Engineer: The surface this minibinder covers is a mostly helical patch on cytochrome c556 from Betaproteobacteria.

The target sequence is: MQLRPSALVLLLAALAGGPAAAHDHDAGSGSDQRQVIRLTPAEKHFLLSEMRGFVAITQKIVSAATANDMAAVAEAARVGGLKAHQKDFANPDSLVHGIRKKAPQAFFPLGRETHINFDRIAELATELKDRDVVLNTLADNLNNCIACHSAYRVEEAH

The 86-residue starting design is: MDFSYEARRIIKLLRYLARDNPELAREARELARESRGRSPVEGLREALALAFKLAEAVTDPVKASLMRYAIRSIRSFLRRAERAEA

The predicted pose of the binder on its target:
């Protein structure tokens, strides 16, 4: 059994440091140049709860993969999948629609792809039972996290 | 050095990626059968040719990402196998 402990870096909690100053936002943040998405307190809470959920799901996938427990990988991945979130997208009262109106157009394709990739991880864990394929797909999914977190930040609307 | 397990893993991935294209699925199954009687290096050289055909046929973005992984894995394998022979 081969373990690859150094290949799994959880960057989701990483970087609080602000980039160099710029001023292409109306938000007025002097040091953080990422594009601001302004949300109501309820919308911000919903989105951040989803982000914490992705971290928990990622931890469970990595932990199960290192134990070569592909059934547990699939179970954890399904929680983050598009199928598990279809109710939010279909429900007209969901906070996701308010977020959709406020977020840049590039935001939602990245989010949708993230959910689809979790369903793919579950399928690969079930069909191939191959830890390295699963971990590669997880690493690729984390690029979507990096893209969003490099481009955007969230603030409460005043 | 035992590359046989790694080669079988990669060929299994190619069968998965080919499964929605009947012609390429047939080629992937034939590759898997023939590889049981070949060295891992010979098997994965043949697999690389199939991987390029799959890369042109795949339109699903998620499968395209896995296709890039498969090609990278084959190239890494062949580099390591060549170094082991030197």
């Amino acid at each position: 059994m081969q373990l690859r402990p150094s290949a799994l870096v959880l960057l989701l909690a990483a970087l609080a440091g602000g980039p160099a100053a710029a001023h292409d936002h109306d938000a007025g943040s002097g040091s953080d140049q990422r594009q601001v998405i302004r949300l109501t307190p309820a919308e911000k809470h919903f989105l951040l709860s989803e982000m914490r959920g992705f971290v928990a799901i990622t931890q469970k996938i990595v932990s199960a993969a290192t134990a070569n427990d592909m059934a547990a990988v699939a179970e954890a991945a399904r929680v983050g999948g598009l199928k598990a979130h279809q109710k939010d997208f279909a429900n007209p009262d969901s906070l996701v629609h308010g977020i959709r109106k406020k977020a840049p157009q590039a935001f939602f394709p990245l989010g949708r792809e993230t959910h689809i990739n979790f369903d793919r991880i579950a399928e690969l864990a079930t069909e191939l039972k191959d830890r390295d394929v699963v971990l590669n797909t997880l690493a690729d999914n984390l690029n979507n996290c990096i893209a969003c977190h490099s481009a955007y930040r969230v603030e409460e609307a005043h | 050095m035992d590359f046989s397990y790694e080669a079988r893993r990669i060929i299994k991935l190619l069968r998965y990626l080919a499964r929605d294209n009947p012609e390429l699925a047939r080629e992937a199954r034939e590759l898997a059968r023939e590889s049981r009687g070949r060295s891992p290096v010979e098997g994965l050289r043949e697999a690389l040719a199939l991987a390029f055909k799959l890369a042109e046929a795949v339109t699903d973005p998620v499968k395209a990402s896995l296709m890039r992984y498969a090609i990278r894995s084959i190239r890494s394998f062949l580099r390591r196998a060549e170094r082991a022979e030197a």

What does that patch offer?

Analyst: The target presents acidic groups at Glu123, Glu127, Asp130, Asp132 and Asp140, a positive charge at Arg120, a polar Asn136, and nonpolar surface at Leu124, Leu128 and Val133. The binder faces them mainly with helices 1 and 4. The structures, and every verdict on whether a change helps, hurts or does neither, are computed rather than measured.

Engineer: Take p.Arg9Val + p.Ser65His. The binder's Arg9, in helix 1, forms salt bridges with target Asp130 and Asp132, and its Ser65, in helix 4, hydrogen-bonds to target Asp140. Summarise the consequence for binding.

Analyst: Greatly reduced binding is predicted, so the starting design remains the running best. The variant cannot be placed reliably on the target. Valine cannot form salt bridges, which is a plausible cause, but this pair alone does not separate the two changes.

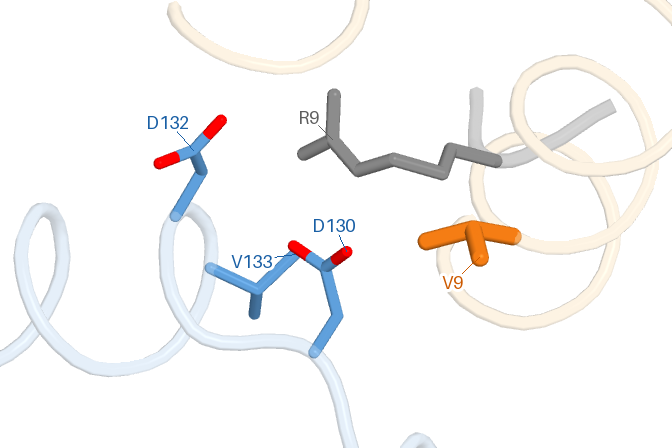
The binder's p.Arg9Val change beside target Asp130, Asp132 and Val133, with the old side chain gray, the new one orange and target residues blue. Only one of the repeated predictions is pictured each time, with dashes for its possible hydrogen bonds; the description keeps to bonds found in a majority of the models.

Engineer: How does p.Ser65Asn alone, replacing the serine that bonds to target Asp140, change affinity?

Analyst: It probably raises it, by the prediction, and this variant becomes the running best. Asn65 keeps the hydrogen bond to Asp140, rests against that residue and adds a bond to target Asn136. The longer side chain seems to span two neighbours where serine reaches one.

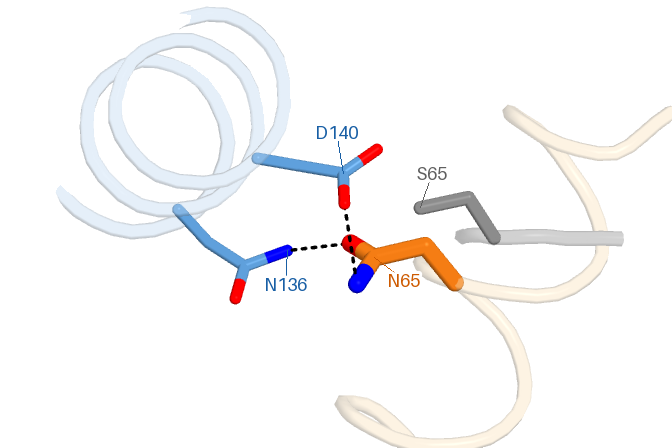
The binder's p.Ser65Asn change with target Asn136 and Asp140.

Engineer: The binder's Lys63, in helix 4, only grazes target Arg120. With p.Lys63Asp, is binding tightened or loosened?

Analyst: Tightened, by the look of the model, so Asp63 is carried forward with Asn65. It forms a salt bridge with Arg120, and replacing a like charge with an opposite one probably explains the gain. Meanwhile the binder's Arg19 loses its salt bridges to target Glu123 and Glu127 and ends up near Arg120, apparently an affordable cost.

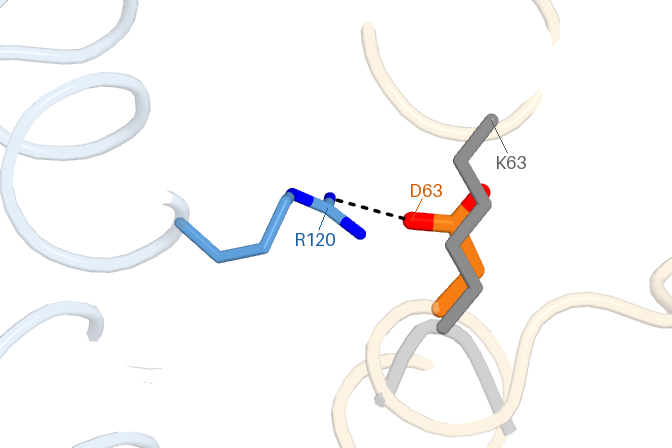
The binder's p.Lys63Asp change with target Arg120.

Engineer: Now p.Tyr16Gln + p.Asn65His. The binder's Tyr16, in helix 1, hydrogen-bonds to target Arg120 and Glu123 and lies against Leu124, Glu127 and Leu128. Its Asn65 bonds to target Asn136 and Asp140. Would this variant bind better or worse than the running best?

Analyst: Far worse, as computed, and neither change is kept. No dependable bound arrangement emerges. Glutamine can hydrogen-bond but lacks the broad ring that covers the leucines, which may be the trouble, although the histidine arrives with it.

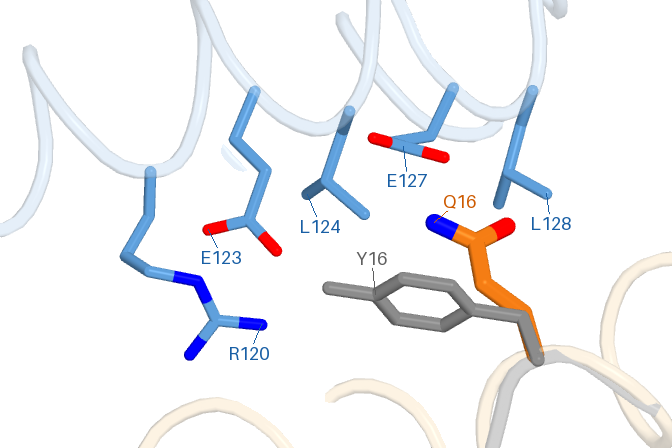
The binder's p.Tyr16Gln change, overlaid on the earlier design's pose, with target Arg120, Glu123, Leu124, Glu127 and Leu128.

Engineer: The binder's Arg38, in a loop, and Ala49, in helix 3, have no lasting contact with the target. After p.Arg38Met + p.Ala49Glu, does binding go down, go up or hold?

Analyst: It is predicted to stay level, and the running best stands. Neither new residue engages the target steadily, which is probably why the shift toward negative charge matters little.

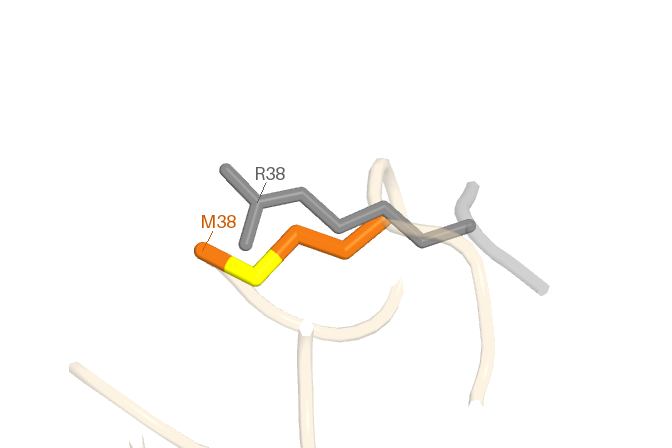
The binder's p.Arg38Met change, with no target residue near enough to draw.

Engineer: Consider p.Tyr16Lys, replacing the binder's ring that lies across target Leu124, Glu127 and Leu128. Sum up its effect on binding.

Analyst: Sharply reduced binding is expected, so Tyr16 stays. The model finds no convincing way to seat this variant. Lysine might seem a match for the target's nearby glutamates, but a flexible, charged chain apparently cannot replace the tyrosine's packing and hydrogen bonds.

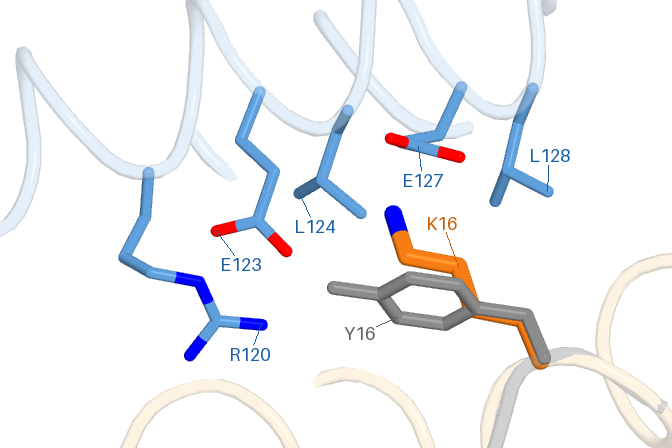
The binder's p.Tyr16Lys change, overlaid on the earlier design's pose, with target Arg120, Glu123, Leu124, Glu127 and Leu128.

Engineer: In p.Tyr16Ile + p.Asp60Asn, that same tyrosine changes along with the binder's loop residue Asp60, which forms a salt bridge with target Arg120. How does affinity change?

Analyst: The pair probably lowers it a great deal, according to the prediction, and is dropped. The binder's placement is too uncertain for contacts to be read. Isoleucine is nonpolar but has no ring or hydroxyl, and asparagine gives up the charge, so either could contribute. Still, glutamine, lysine and isoleucine at position 16 all accompany large predicted losses.

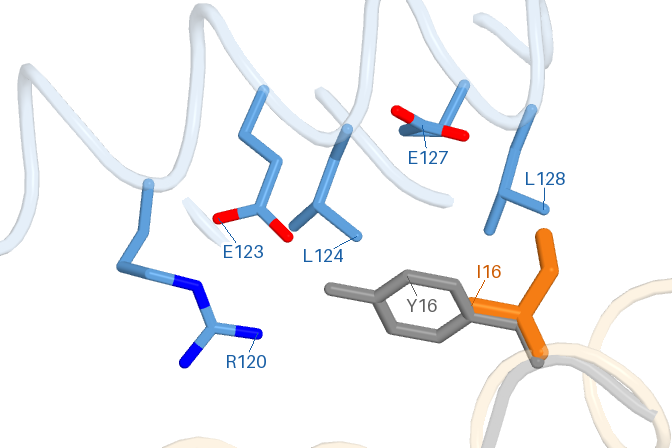
The binder's p.Tyr16Ile change, overlaid on the earlier design's pose, with target Arg120, Glu123, Leu124, Glu127 and Leu128.

Engineer: With p.Arg38Met by itself, at the binder loop position that has no steady partner on the target, is binding tightened or loosened?

Analyst: Seemingly neither, in the model, so the change is not adopted. Met38 finds no steady partner either, consistent with this position lying outside the interface.

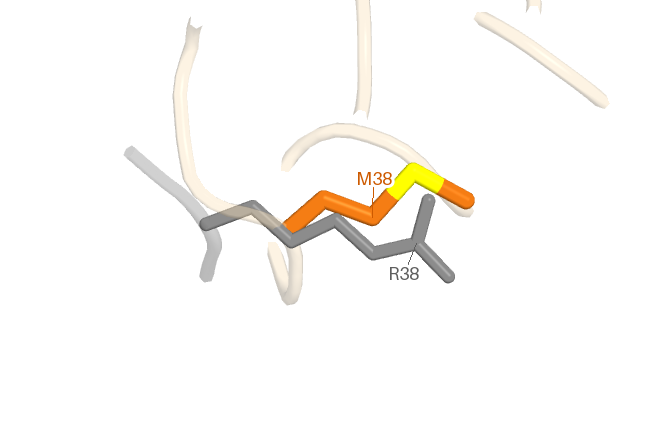
The binder's p.Arg38Met change, with no target residue within drawing range.

Engineer: Next is p.Met1Lys + p.Asn65His. Met1, at the binder's tip, makes no persistent target contact, while Asn65 bonds to target Asn136 and Asp140. Would it bind better or worse than the running best?

Analyst: Neither; predicted binding is about the same, and both changes are left behind. His65 hydrogen-bonds to Asn136 and sits against both Asn136 and Asp140, which may make up for the missing bond to Asp140. Since histidine is tolerated here, the large losses in its earlier pairings more likely come from p.Arg9Val and p.Tyr16Gln.

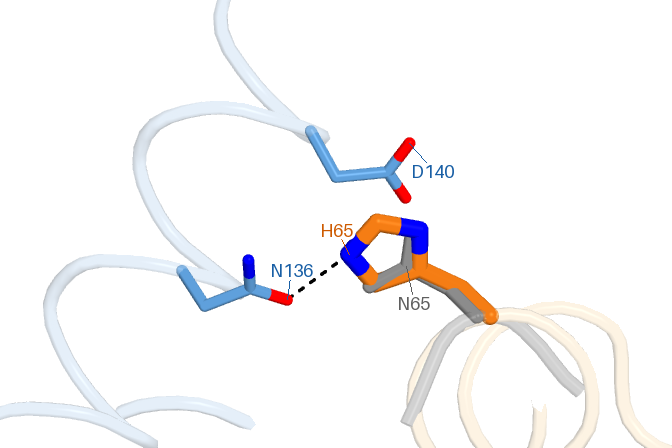
The binder's p.Asn65His change with target Asn136 and Asp140.

Engineer: The binder's Asp63 has that salt bridge with target Arg120. After p.Asp63Asn, which way does binding go, if it moves?

Analyst: It stays level in the prediction, and Asp63 remains. Asn63 hydrogen-bonds to Arg120, and the binder's Arg19 regains its salt bridge with target Glu123. A negative charge at position 63 therefore looks optional. The earlier gain may come from removing lysine and giving Arg120 a compatible partner, charged or neutral.

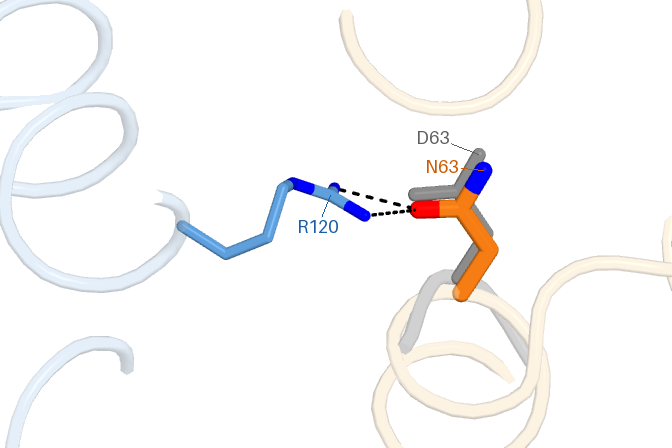
The binder's p.Asp63Asn change with target Arg120.

Engineer: Then p.Asn65Gln lengthens the binder's amide that bonds to target Asn136 and Asp140. Summarise what that does to binding.

Analyst: Essentially unaltered binding is predicted, so Asn65 is retained. Gln65 bonds to Asn136 and leans on Asp140 without hydrogen-bonding to it. Asparagine, histidine and glutamine share the Asn136 bond and the packing against Asp140, which may be what sets them apart from serine.

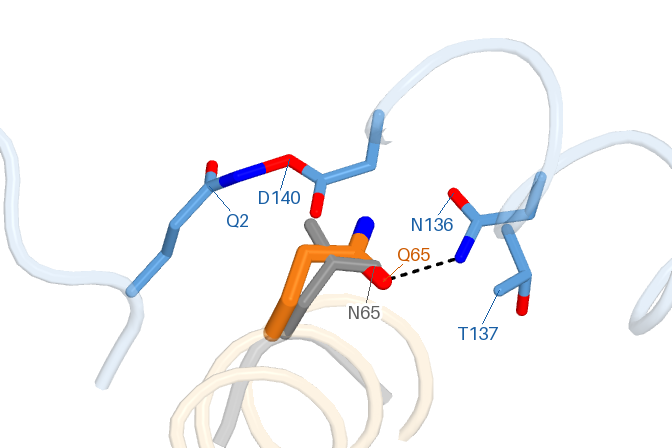
The binder's p.Asn65Gln change with target residues including Asn136, Thr137 and Asp140.

Engineer: The binder's Val62, in helix 4, rests against target Arg120. How does p.Val62Arg change affinity?

Analyst: It probably lowers it, as modelled, and valine stays. Arg62 touches target Ile116 as well as Arg120, but the binder's Asp60 loses its salt bridge to Arg120, and its Asn65 no longer presses against target Asp140. A bulky positive group beside Arg120 likely unsettles the surrounding contacts.

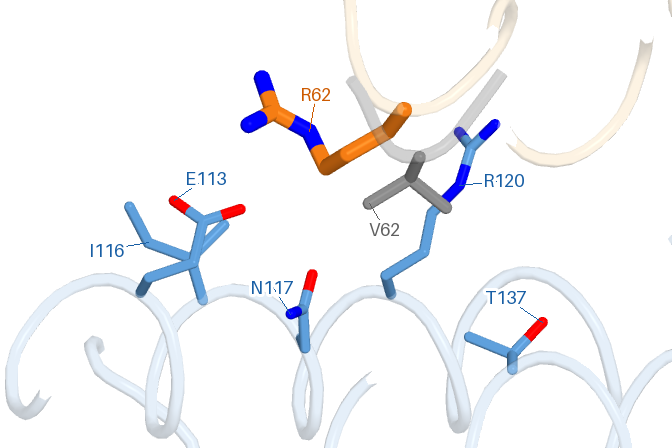
The binder's p.Val62Arg change with target Glu113, Ile116, Asn117, Arg120 and Thr137.

Engineer: Back at the binder's Arg9, which pairs with target Asp130 and Asp132: with p.Arg9Gln, is binding tightened or loosened?

Analyst: Loosened, by the look of the prediction, so arginine is kept. Gln9 manages a hydrogen bond to Asp130, but both salt bridges are gone. These aspartates seem to favor a positive partner, which also fits the variant containing Val9.

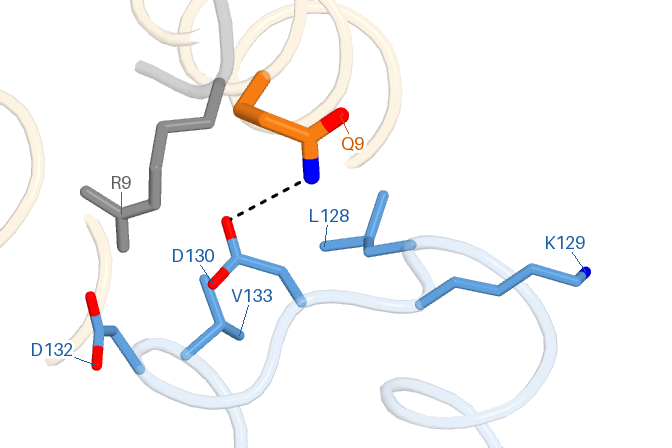
The binder's p.Arg9Gln change with target Leu128, Lys129, Asp130, Asp132 and Val133.

Engineer: The binder's Lys12, in helix 1, lies along target Leu128 and hydrogen-bonds to its backbone. Would p.Lys12Ile bind better or worse than the running best?

Analyst: Worse, the computation says, and it is set aside. Ile12 only brushes Leu128, and the binder's Asn65 loses its bond to target Asp140. Isoleucine might look suited to a leucine neighbour, but it probably lacks the reach, and its side chain cannot donate a hydrogen bond.

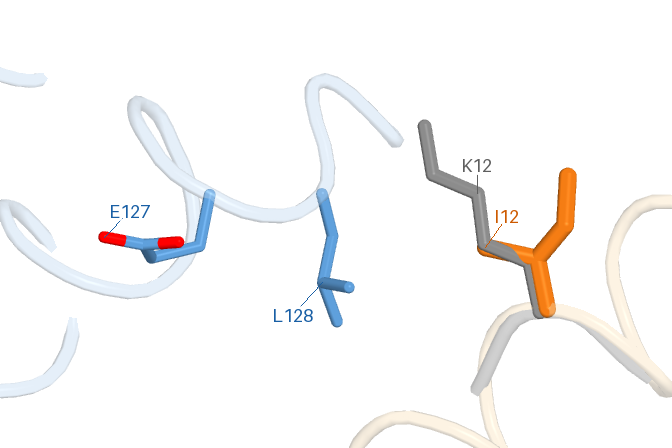
The binder's p.Lys12Ile change with target Glu127 and Leu128.

Engineer: The binder's Ile10, in helix 1, and Met67, in helix 4, have no lasting contact with the target. After p.Ile10Met + p.Met67Ala, does binding go down, go up or hold?

Analyst: It is predicted to go up, and both changes join the running best. Neither new residue touches the target steadily, so the contacts do not explain the gain. Altered packing within the binder is possible, but neither change can be credited alone.

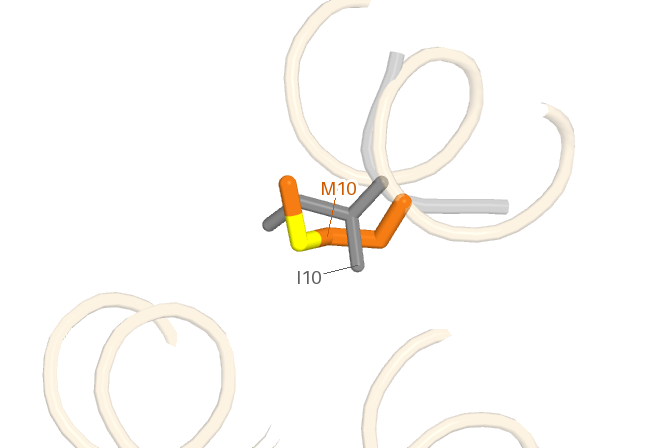
The binder's p.Ile10Met change, with no target residue close enough to show.

Engineer: Which design ranks highest overall?

Analyst: The one carrying p.Ile10Met + p.Lys63Asp + p.Ser65Asn + p.Met67Ala. It is predicted to bind far better than the starting design, and its interface is modelled with confidence.

Its sequence is: MDFSYEARRMIKLLRYLARDNPELAREARELARESRGRSPVEGLREALALAFKLAEAVTDPVDANLARYAIRSIRSFLRRAERAEA

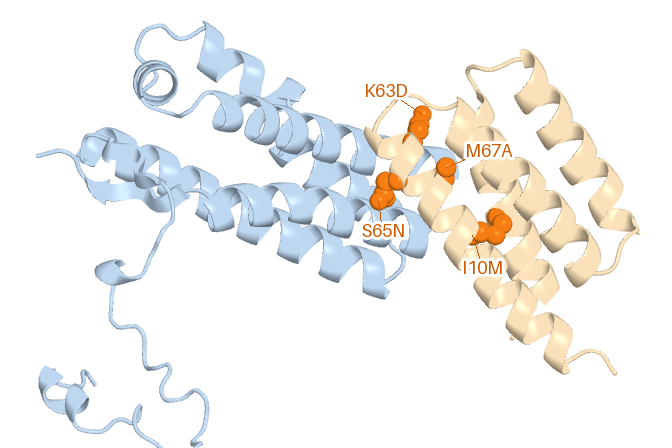
The whole final complex, with the target pale blue, the binder pale orange and side chains that differ from the start as orange spheres.

Engineer: What does this target want from a binder?

Analyst: On binder helix 1, the predictions favor tyrosine at position 16, covering target Leu124 and Leu128 while bonding to Arg120 and Glu123. They favor a positive Arg9 for target Asp130 and Asp132, and a long hydrogen-bond donor, Lys12, for the backbone of target Leu128.

Around target Arg120, they favor aspartate or asparagine at binder position 63 and a compact Val62. At binder position 65, they favor a polar side chain that reaches target Asn136 while resting on Asp140, with asparagine, glutamine and histidine faring alike. Met10 and Ala67 are favored as a pair.

The binder's Leu13 and Leu66 also meet target Val133 and Leu124 respectively, its Asp60 pairs with target Arg120, and its Tyr69 and Arg72 contact target Asn136, though no variant isolates their worth. The predictions argue against giving up the ring at 16, the charge at 9 or the donor at 12, and against positive side chains at 62 or 63.